Interviewer: This site mixes exposed hydrophobic side chains with acidic and basic ones, so a binder has to cover greasy surface while accommodating the charges around it. The target is a cystatin domain-containing protein from Fagus sylvatica.

Target sequence: MAAASSDYAPRAKDAHILDEKQVHGPPEKKQKIEETNIDPMTMNDEDDELPDMTDEEMALYGRQVKESGGFDVDNFTHSFSIGRIEPISEPWSDSRKKRFGDYSKEAIEKYNTEQKKNFKFKEVVKVNTQVVQGIDYYITFKAEDASTGVIQTFQTLVYDGIGEREIILIRIKPISKQE

Starting minibinder, 63 residues: MDLKRYSEKEREKIEKVYKYIKKNGSDEDKEKFRKLVELLEENEMDERLFEEAIKAFLKKLEN

Here is the predicted structure of the unmutated complex.
């Protein structure tokens, strides 16, 4: 059966990522320009079989990111996309529990100062991660208003980067409309 | 210090990245990469996400 049914592999190939003309002559080995200027990305030949996200998955993911700010996305366990926000599945290690809790406590202290409130951290509900130059954490957590006893759900986006950490966002989780 | 969390194959890739940065980057870039590796290890990033982070780092170095 000659059914290359979904081969929109383009007739044009993008094969010229590696240009041999820019190479110094081989020193003592085969002429490998990769050793001097090739980034290690092109050396990743491992047989990881996670396919790209389908158009359907991308559309759903895109809507979820737009509607939730990245705090509510599905776990697309059968596919991958570079830079995708993805859930961190429980159970979490003790180290991760502490990290997420500490980030949430720092975030609620910032919120309390800025909004003149007295919420106390209660628990982390869920965490999504996104690889950037460093790590973005999308943390959903609960905190209790010490004056009323009311528990609110909060969202914080925390950047954990090289030599720096920053609370990018802290807010009460918005009420979203299902559409 | 100890990258036992990652396979020997992954450790070899990390060593190749250090060599690349020594040739094509600054001492500051090398130190940033070292801190990135430590950050990812401390955050228990699996090898797939670890490699994604390294690739993103290297792309920024090229640009």

What kind of evidence do we have?

Designer: All the structures and binding effects here are computed predictions, and none is a laboratory measurement. Each round makes substitutions in the baseline, the best binder so far, and is compared with it.

Interviewer: The first round is Leu39→Asn/Glu51→Phe/Phe57→Gln/Glu62→His. What do the original residues touch?

Designer: Leu39, in helix 2, rests against the target's Asp160 and Gly161, and Phe57, in helix 3, against its Ile162. Neither glutamate has a lasting contact. Predicted affinity falls, and the baseline stays. The model cannot place this variant reliably, so its contacts are unknown. Making two hydrophobic contact residues polar is a plausible cause.

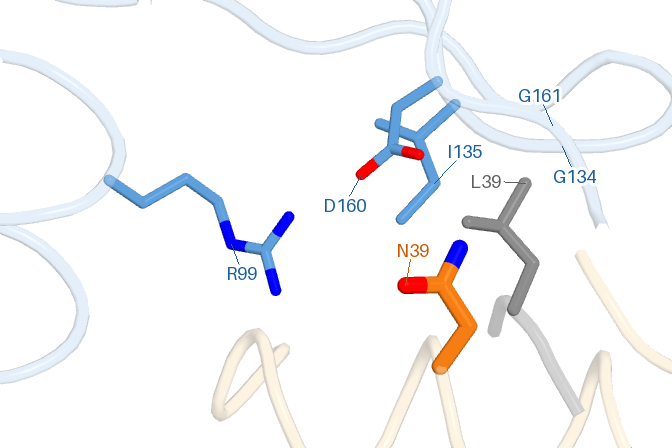
Leu39→Asn near the target's Asp160 and Gly161, with the old side chain gray, the new one orange and target residues blue. Here and below, any dashes link polar atoms that lie close in one sampled model; some don't hold up in repeat predictions, and the text doesn't count them.

Interviewer: What about Ala56→Ile, by itself?

Designer: Ala56, in helix 3, only grazes the target's Val132. Predicted affinity rises sharply, and this becomes the baseline. Ile56 lies against both Val131 and Val132 of the target, while the binder's Tyr20 picks up the target's Pro40. The larger, branched side chain probably buries hydrophobic surface that a methyl group cannot reach.

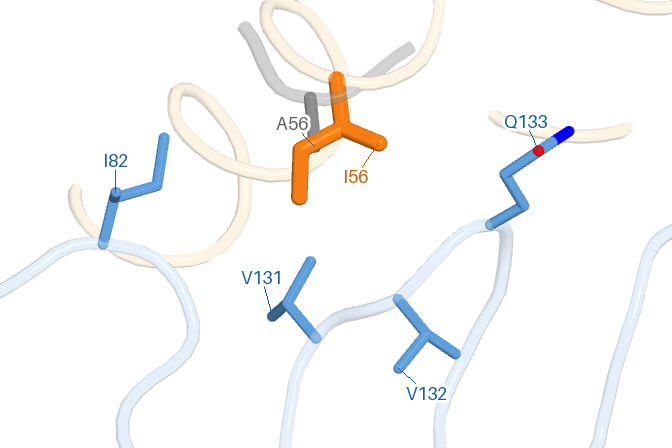
Ala56→Ile with the target's Ile82, Val131, Val132 and Gln133.

Interviewer: Next comes Arg11→Gln/Glu12→Lys/Leu40→Ala/Leu49→Gln.

Designer: The first two, in helix 1, do not engage the target. Leu40 meets its Ile135, and Leu49 its Glu86 and Val131. Predicted affinity is essentially unchanged, so the baseline holds. Ala40 loses Ile135, while Gln49 keeps Val131. New hydrogen bonds, from the binder's Asn43 and Glu44 to the target's Asp160 and Ser95 respectively, may offset the lost packing.

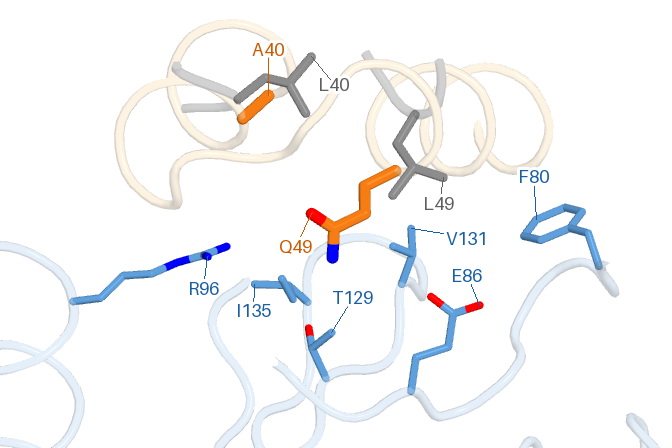
Leu49→Gln and Leu40→Ala with the target's Glu86, Val131 and Ile135.

Interviewer: And Leu39→Lys/Arg48→Met/Leu49→Met/Lys55→Ala?

Designer: Leu39 and Leu49 sit as before. Arg48, in helix 3, leans on the target's Phe80 and forms a salt bridge with Glu86, though it is also near the target's Arg84. Lys55 has no regular partner. The set is predicted to destabilize the complex severely and is dropped. The binder shifts, and its Leu40 leaves Ile135. Lys39 pairs with Asp160 but loses Gly161, and Met48 keeps Phe80 but cannot form the salt bridge. The new ion pair apparently does not make up for those losses.

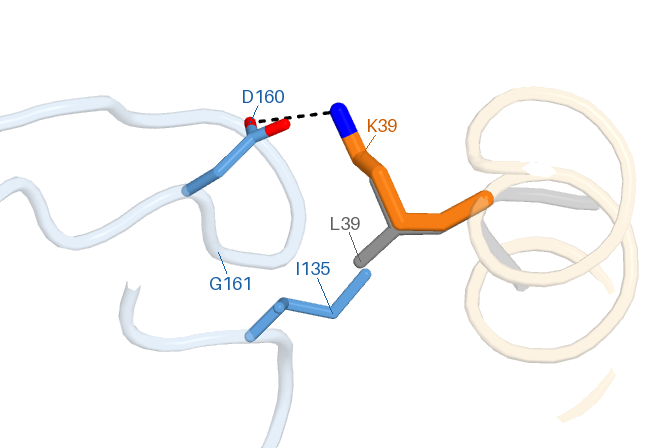
Leu39→Lys near the target's Asp160 and Gly161, with the old binder laid onto the new pose.

Interviewer: How does Lys32→Arg/Lys35→Met/Leu49→Gln/Asn63→Gln fare?

Designer: In helix 2, Lys32 brushes the target's Ile162 and Lys35 rests on it. Leu49 still meets Glu86 and Val131, and the terminal Asn63 is free. Predicted affinity is higher, and all four are carried forward. Arg32 and Met35 both sit against Ile162, and Gln49 retains Val131. Fuller, more hydrophobic cover for Ile162 may explain the gain, though no substitution is isolated.

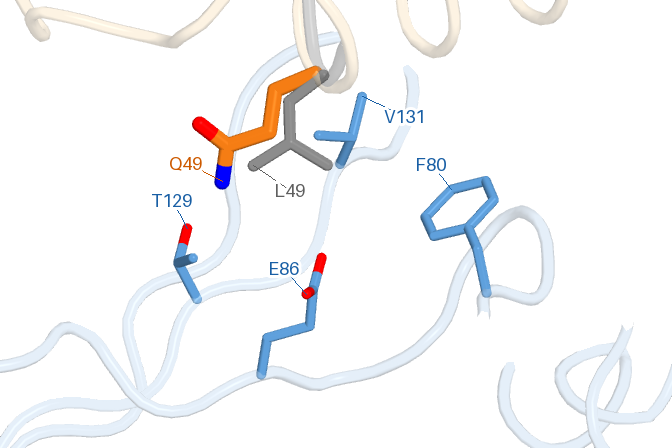
Leu49→Gln with the target's Phe80, Glu86, Thr129 and Val131.

Interviewer: Then take Lys9→Arg/Glu44→Leu/Arg48→Asn/Glu52→Tyr.

Designer: Lys9 forms salt bridges with the target's Asp45 and Asp48. Glu44, in the loop after helix 2, hydrogen-bonds to the target's Ser93 and pairs with its Arg96. Arg48 holds Phe80 and Glu86. Glu52 lies across the target's Phe80, Ile82 and Val131 and hydrogen-bonds to the backbone of Gly83. By the model, this variant is far less likely to bind, and it is discarded. No dependable pose emerges, so I can only suspect that too many polar anchors go at once.

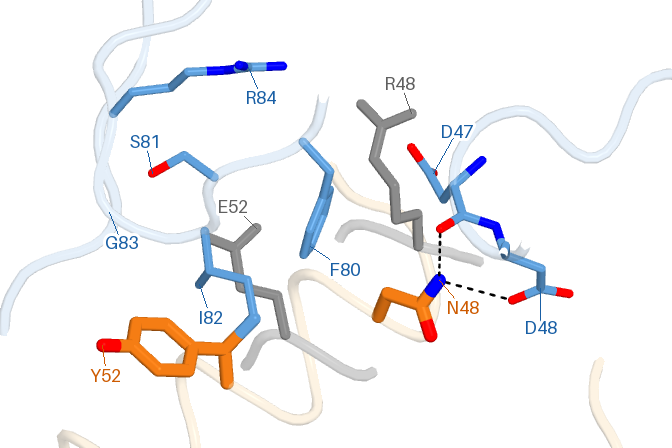
Glu52→Tyr and Arg48→Asn near the target's Phe80, Ile82, Gly83 and Arg84.

Interviewer: What happens with Gly25→Tyr/Lys60→Ala/Glu62→Gln?

Designer: Only Lys60, in helix 3, has a steady partner, the target's Gln133. Predicted affinity rises, giving a new baseline. In a shifted pose, Tyr25 meets the target's Lys29, Gln62 makes a backbone hydrogen bond with that same residue, and Ala60 bonds backbone to backbone with the target's His24. The binder's Tyr20 and Lys23 also reach the target's Asp39 and Asn37 respectively. The wider footprint may help, but the credit is shared.

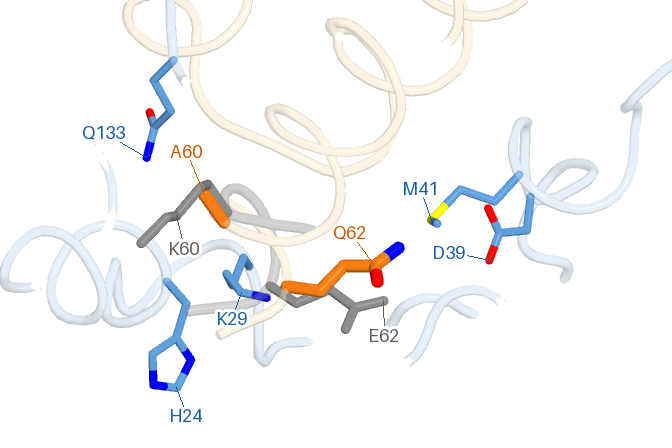
Lys60→Ala and Glu62→Gln with the target's His24, Lys29 and Gln133, the old binder laid onto the new pose.

Interviewer: And Lys59→Arg alone?

Designer: Lys59, in helix 3, has no stable contact. Predicted affinity stays about level, and the lysine remains. The pose moves, Arg59 skims the target's Ile82, and the binder's Lys9 loses its salt bridge to the target's Asp45. Exchanging positive side chains at the margin seems to matter little.

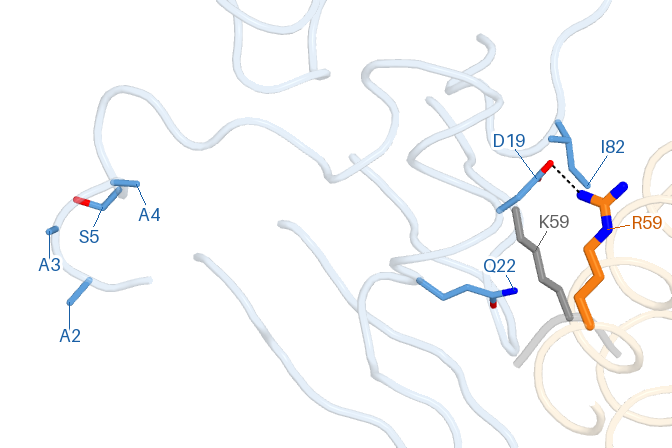
Lys59→Arg with the target's Asp19, Gln22 and Ile82.

Interviewer: What does Ser26→Thr do?

Designer: Ser26, in the loop after helix 1, lightly touches the target's Glu28. There is no real change in predicted affinity, and the baseline stands. Thr26 finds no partner, and the Lys9 bridge to Asp45 again disappears, suggesting that neither contact carries much weight.

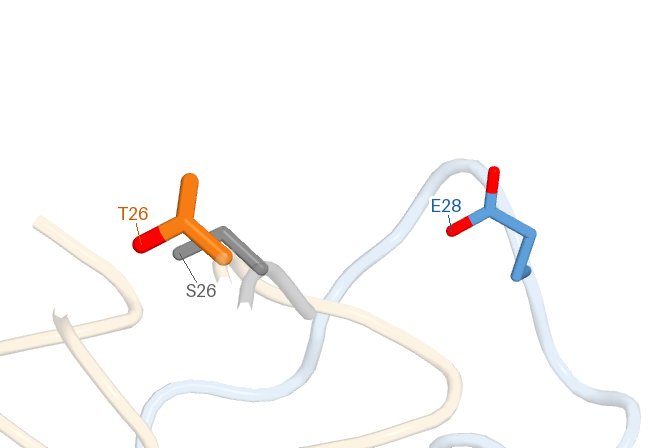
Ser26→Thr beside the target's Glu28.

Interviewer: Now Phe50→Val/Lys59→Arg.

Designer: Both are in helix 3, and neither holds the target. The pair is predicted to stabilize the complex and joins the baseline. The new residues make no steady contact either. The pose shifts, and the binder lets go of the target's Asp39 and Asn37. Since Arg59 alone was neutral, Val50 is implicated, possibly together with it, but the contacts do not explain the gain.

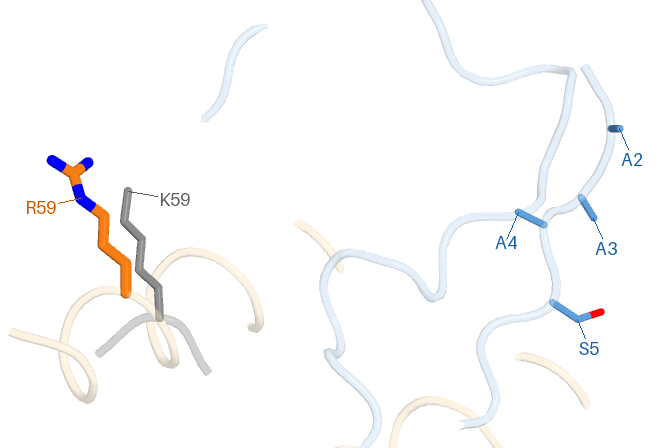
Lys59→Arg with the target's Ala2, Ala3, Ala4 and Ser5.

Interviewer: How about Glu44→Leu/Lys55→Ser?

Designer: Glu44 still engages Ser93 and Arg96, and Lys55 by now lies along the target's Met41 and Ile82. Predicted affinity is much lower, so neither is kept. The binder moves. Leu44 retains its packing and backbone hydrogen bond with Arg96 but loses the salt bridge and the bond to Ser93, while Ser55 scarcely reaches Met41. The missing carboxylate and the shortened chain could both contribute.

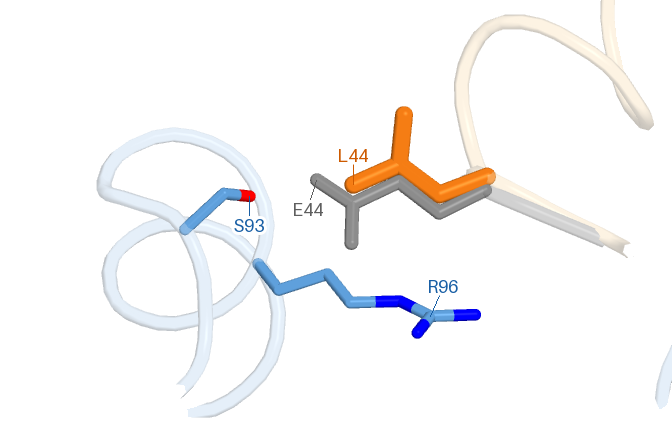
Glu44→Leu with the target's Ser93 and Arg96, the old binder laid onto the new pose.

Interviewer: Consider Tyr20→Trp/Arg32→Trp/Leu39→Arg/Asn43→Glu.

Designer: The first three cover the target's Pro40, its Ile162, and its Asp160 and Gly161, respectively. Asn43, in helix 2, hydrogen-bonds to the target's Arg99 and Tyr137, makes a backbone bond with Arg96 and nestles against Ile135. Predicted affinity falls steeply, leaving the baseline in place. The tryptophans keep the old partners. Arg39 forms a salt bridge with Asp160 and Glu43 with Arg99, but Glu43 also sits near the like-charged Asp160. The pose shifts, Gly161 is uncovered, and the binder's Phe57 leaves Ile162. Repulsion and lost packing may outweigh the added ion pairs.

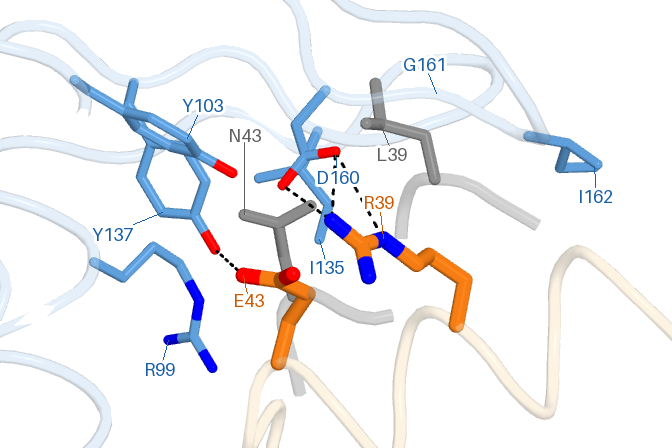
Asn43→Glu and Leu39→Arg with the target's Arg99, Tyr137, Asp160 and Gly161.

Interviewer: And Arg32→Lys/Leu39→Asn/Arg48→Ile/Lys55→Leu?

Designer: Arg32 covers Ile162, Leu39 covers Asp160 and Gly161, Arg48 holds Phe80 and Glu86, and Lys55 spans Met41 and Ile82. The model finds the variant much less likely to bind, and it is set aside. Its placement is too uncertain to read contacts from. Isoleucine cannot pair with Glu86, and asparagine is a poor hydrophobic stand-in for leucine, so both are suspects.

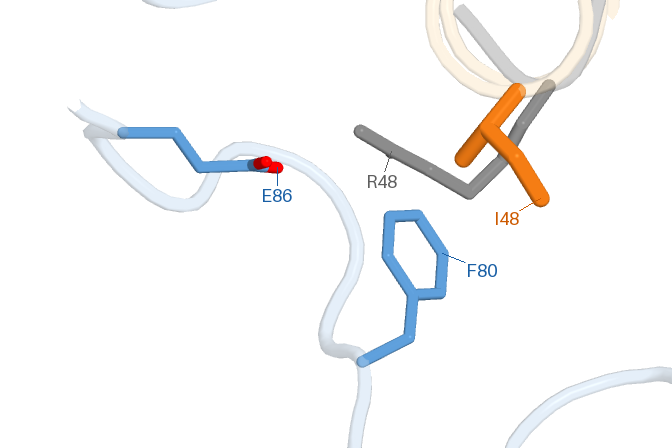
Arg48→Ile near the target's Phe80 and Glu86, with the variant laid onto the earlier design's pose.

Interviewer: What of the neighbours, Asn43→Phe/Glu44→Asp?

Designer: Together they hydrogen-bond to the target's Ser93, Arg96, Arg99 and Tyr137, with Glu44 supplying a salt bridge. The pair is predicted to destabilize the complex greatly and is not adopted. In an altered pose, Phe43 presses against Arg99, Ile135 and Asp160 but makes none of the asparagine's hydrogen bonds. Asp44 keeps Ser93 yet loses the Arg96 salt bridge, probably because it is a carbon shorter. Reach seems to matter as well as charge.

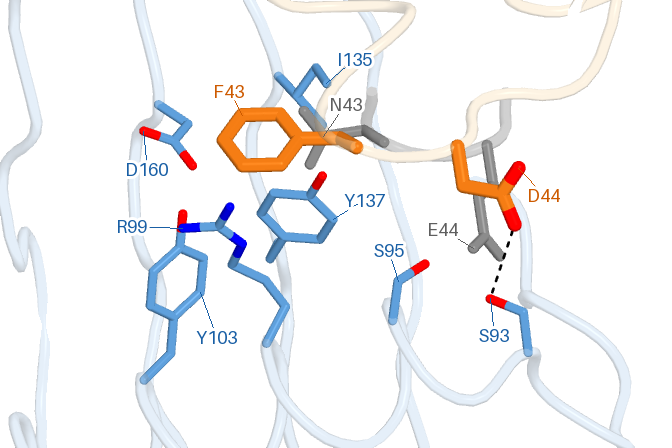
Asn43→Phe and Glu44→Asp with the target's Ser93, Arg99, Ile135, Tyr137 and Asp160.

Interviewer: How does Lys9→Tyr compare?

Designer: Lys9 currently forms salt bridges with the target's Asp45 and Glu46. Predicted affinity hardly moves, and Lys9 stays. The pose shifts and Tyr9 merely grazes Glu46. Those bridges may be worth little because water competes well for charges at an interface's edge.

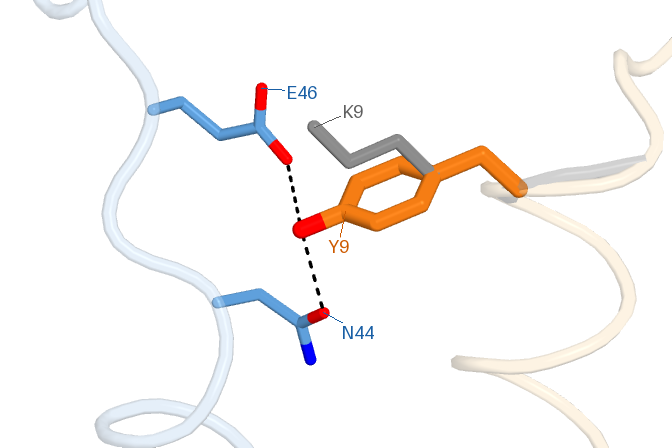
Lys9→Tyr near the target's Asn44 and Glu46, with the old binder laid onto the new pose.

Interviewer: And Glu42→Gln/Glu52→Arg/Ala53→Ser/Phe57→Met?

Designer: Glu42 makes a backbone hydrogen bond with the target's Arg99. Glu52 covers Phe80, Ile82 and Val131 and bonds to Gly83, despite the target's Glu86 nearby. Ala53 skims Val131, and Phe57 rests on Ile162. Predicted affinity is far lower, and the baseline is retained. Gln42 keeps its bond and Ser53 stays marginal, but Arg52 loses Gly83 and Val131, and Met57 only brushes Ile162. As the binder shifts, its Arg48 leaves Phe80 and its Ile56 leaves Val131. Helix 3 seems to lose its seat.

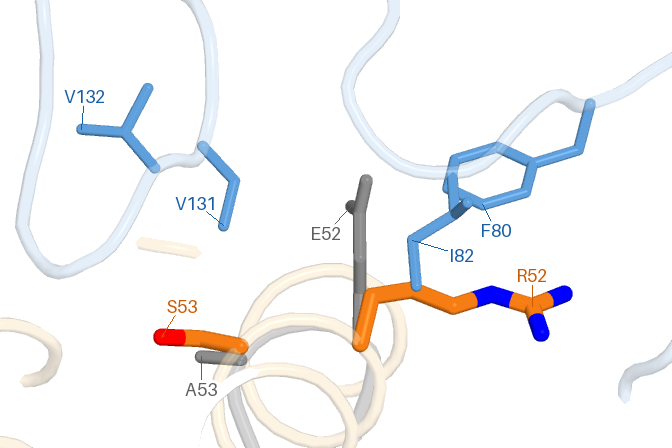
Glu52→Arg and Ala53→Ser with the target's Phe80, Ile82, Val131 and Val132, the old binder laid onto the new pose.

Interviewer: Which design comes out best overall?

Designer: The one carrying Gly25→Tyr/Lys32→Arg/Lys35→Met/Leu49→Gln/Phe50→Val/Ala56→Ile/Lys59→Arg/Lys60→Ala/Glu62→Gln/Asn63→Gln. Its predicted affinity is far higher than the starting design's, and the model is confident in its interface.

Final sequence: MDLKRYSEKEREKIEKVYKYIKKNYSDEDKERFRMLVELLEENEMDERQVEEAIKIFLRALQQ

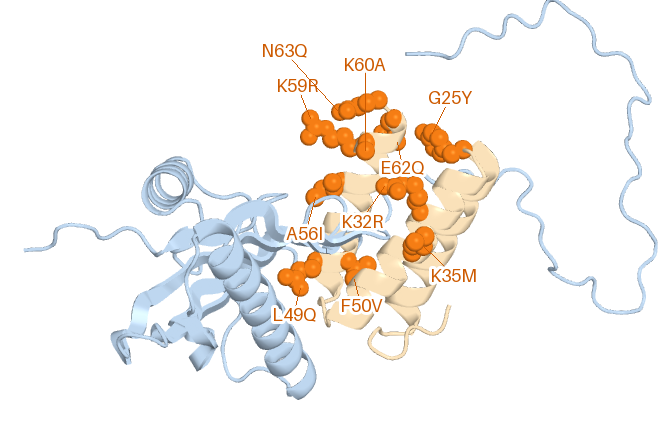
The final complex, target pale blue and binder pale orange, with side chains that differ from the start as orange spheres.

Interviewer: So what does this target want from a binder?

Designer: The predictions favor hydrophobic cover combined with well-placed polar groups. The clearest case is a branched hydrophobic residue at binder position 56, against the target's Ile82, Val131 and Val132. They also favor surrounding the target's Ile162 with the binder's Arg32, Met35, Leu36 and Phe57, and keeping Leu39 over the target's Asp160 and Gly161.

Among polar positions, they favor a neutral amide at 43 for the target's Arg99 and Tyr137, glutamate at 44 for Ser93 and Arg96, arginine at 48 for Phe80 and Glu86, and glutamate at 52 for the Gly83 backbone. A long side chain at 55 appears to suit the target's Met41 and Ile82. These preferences come from combined substitutions, so each is less certain than Ile56. Binder positions 9, 26 and 59 tolerate the changes tried.

The predictions argue against making position 39 polar or charged, shortening or neutralizing 44, and giving up established packing or hydrogen bonds for a new salt bridge.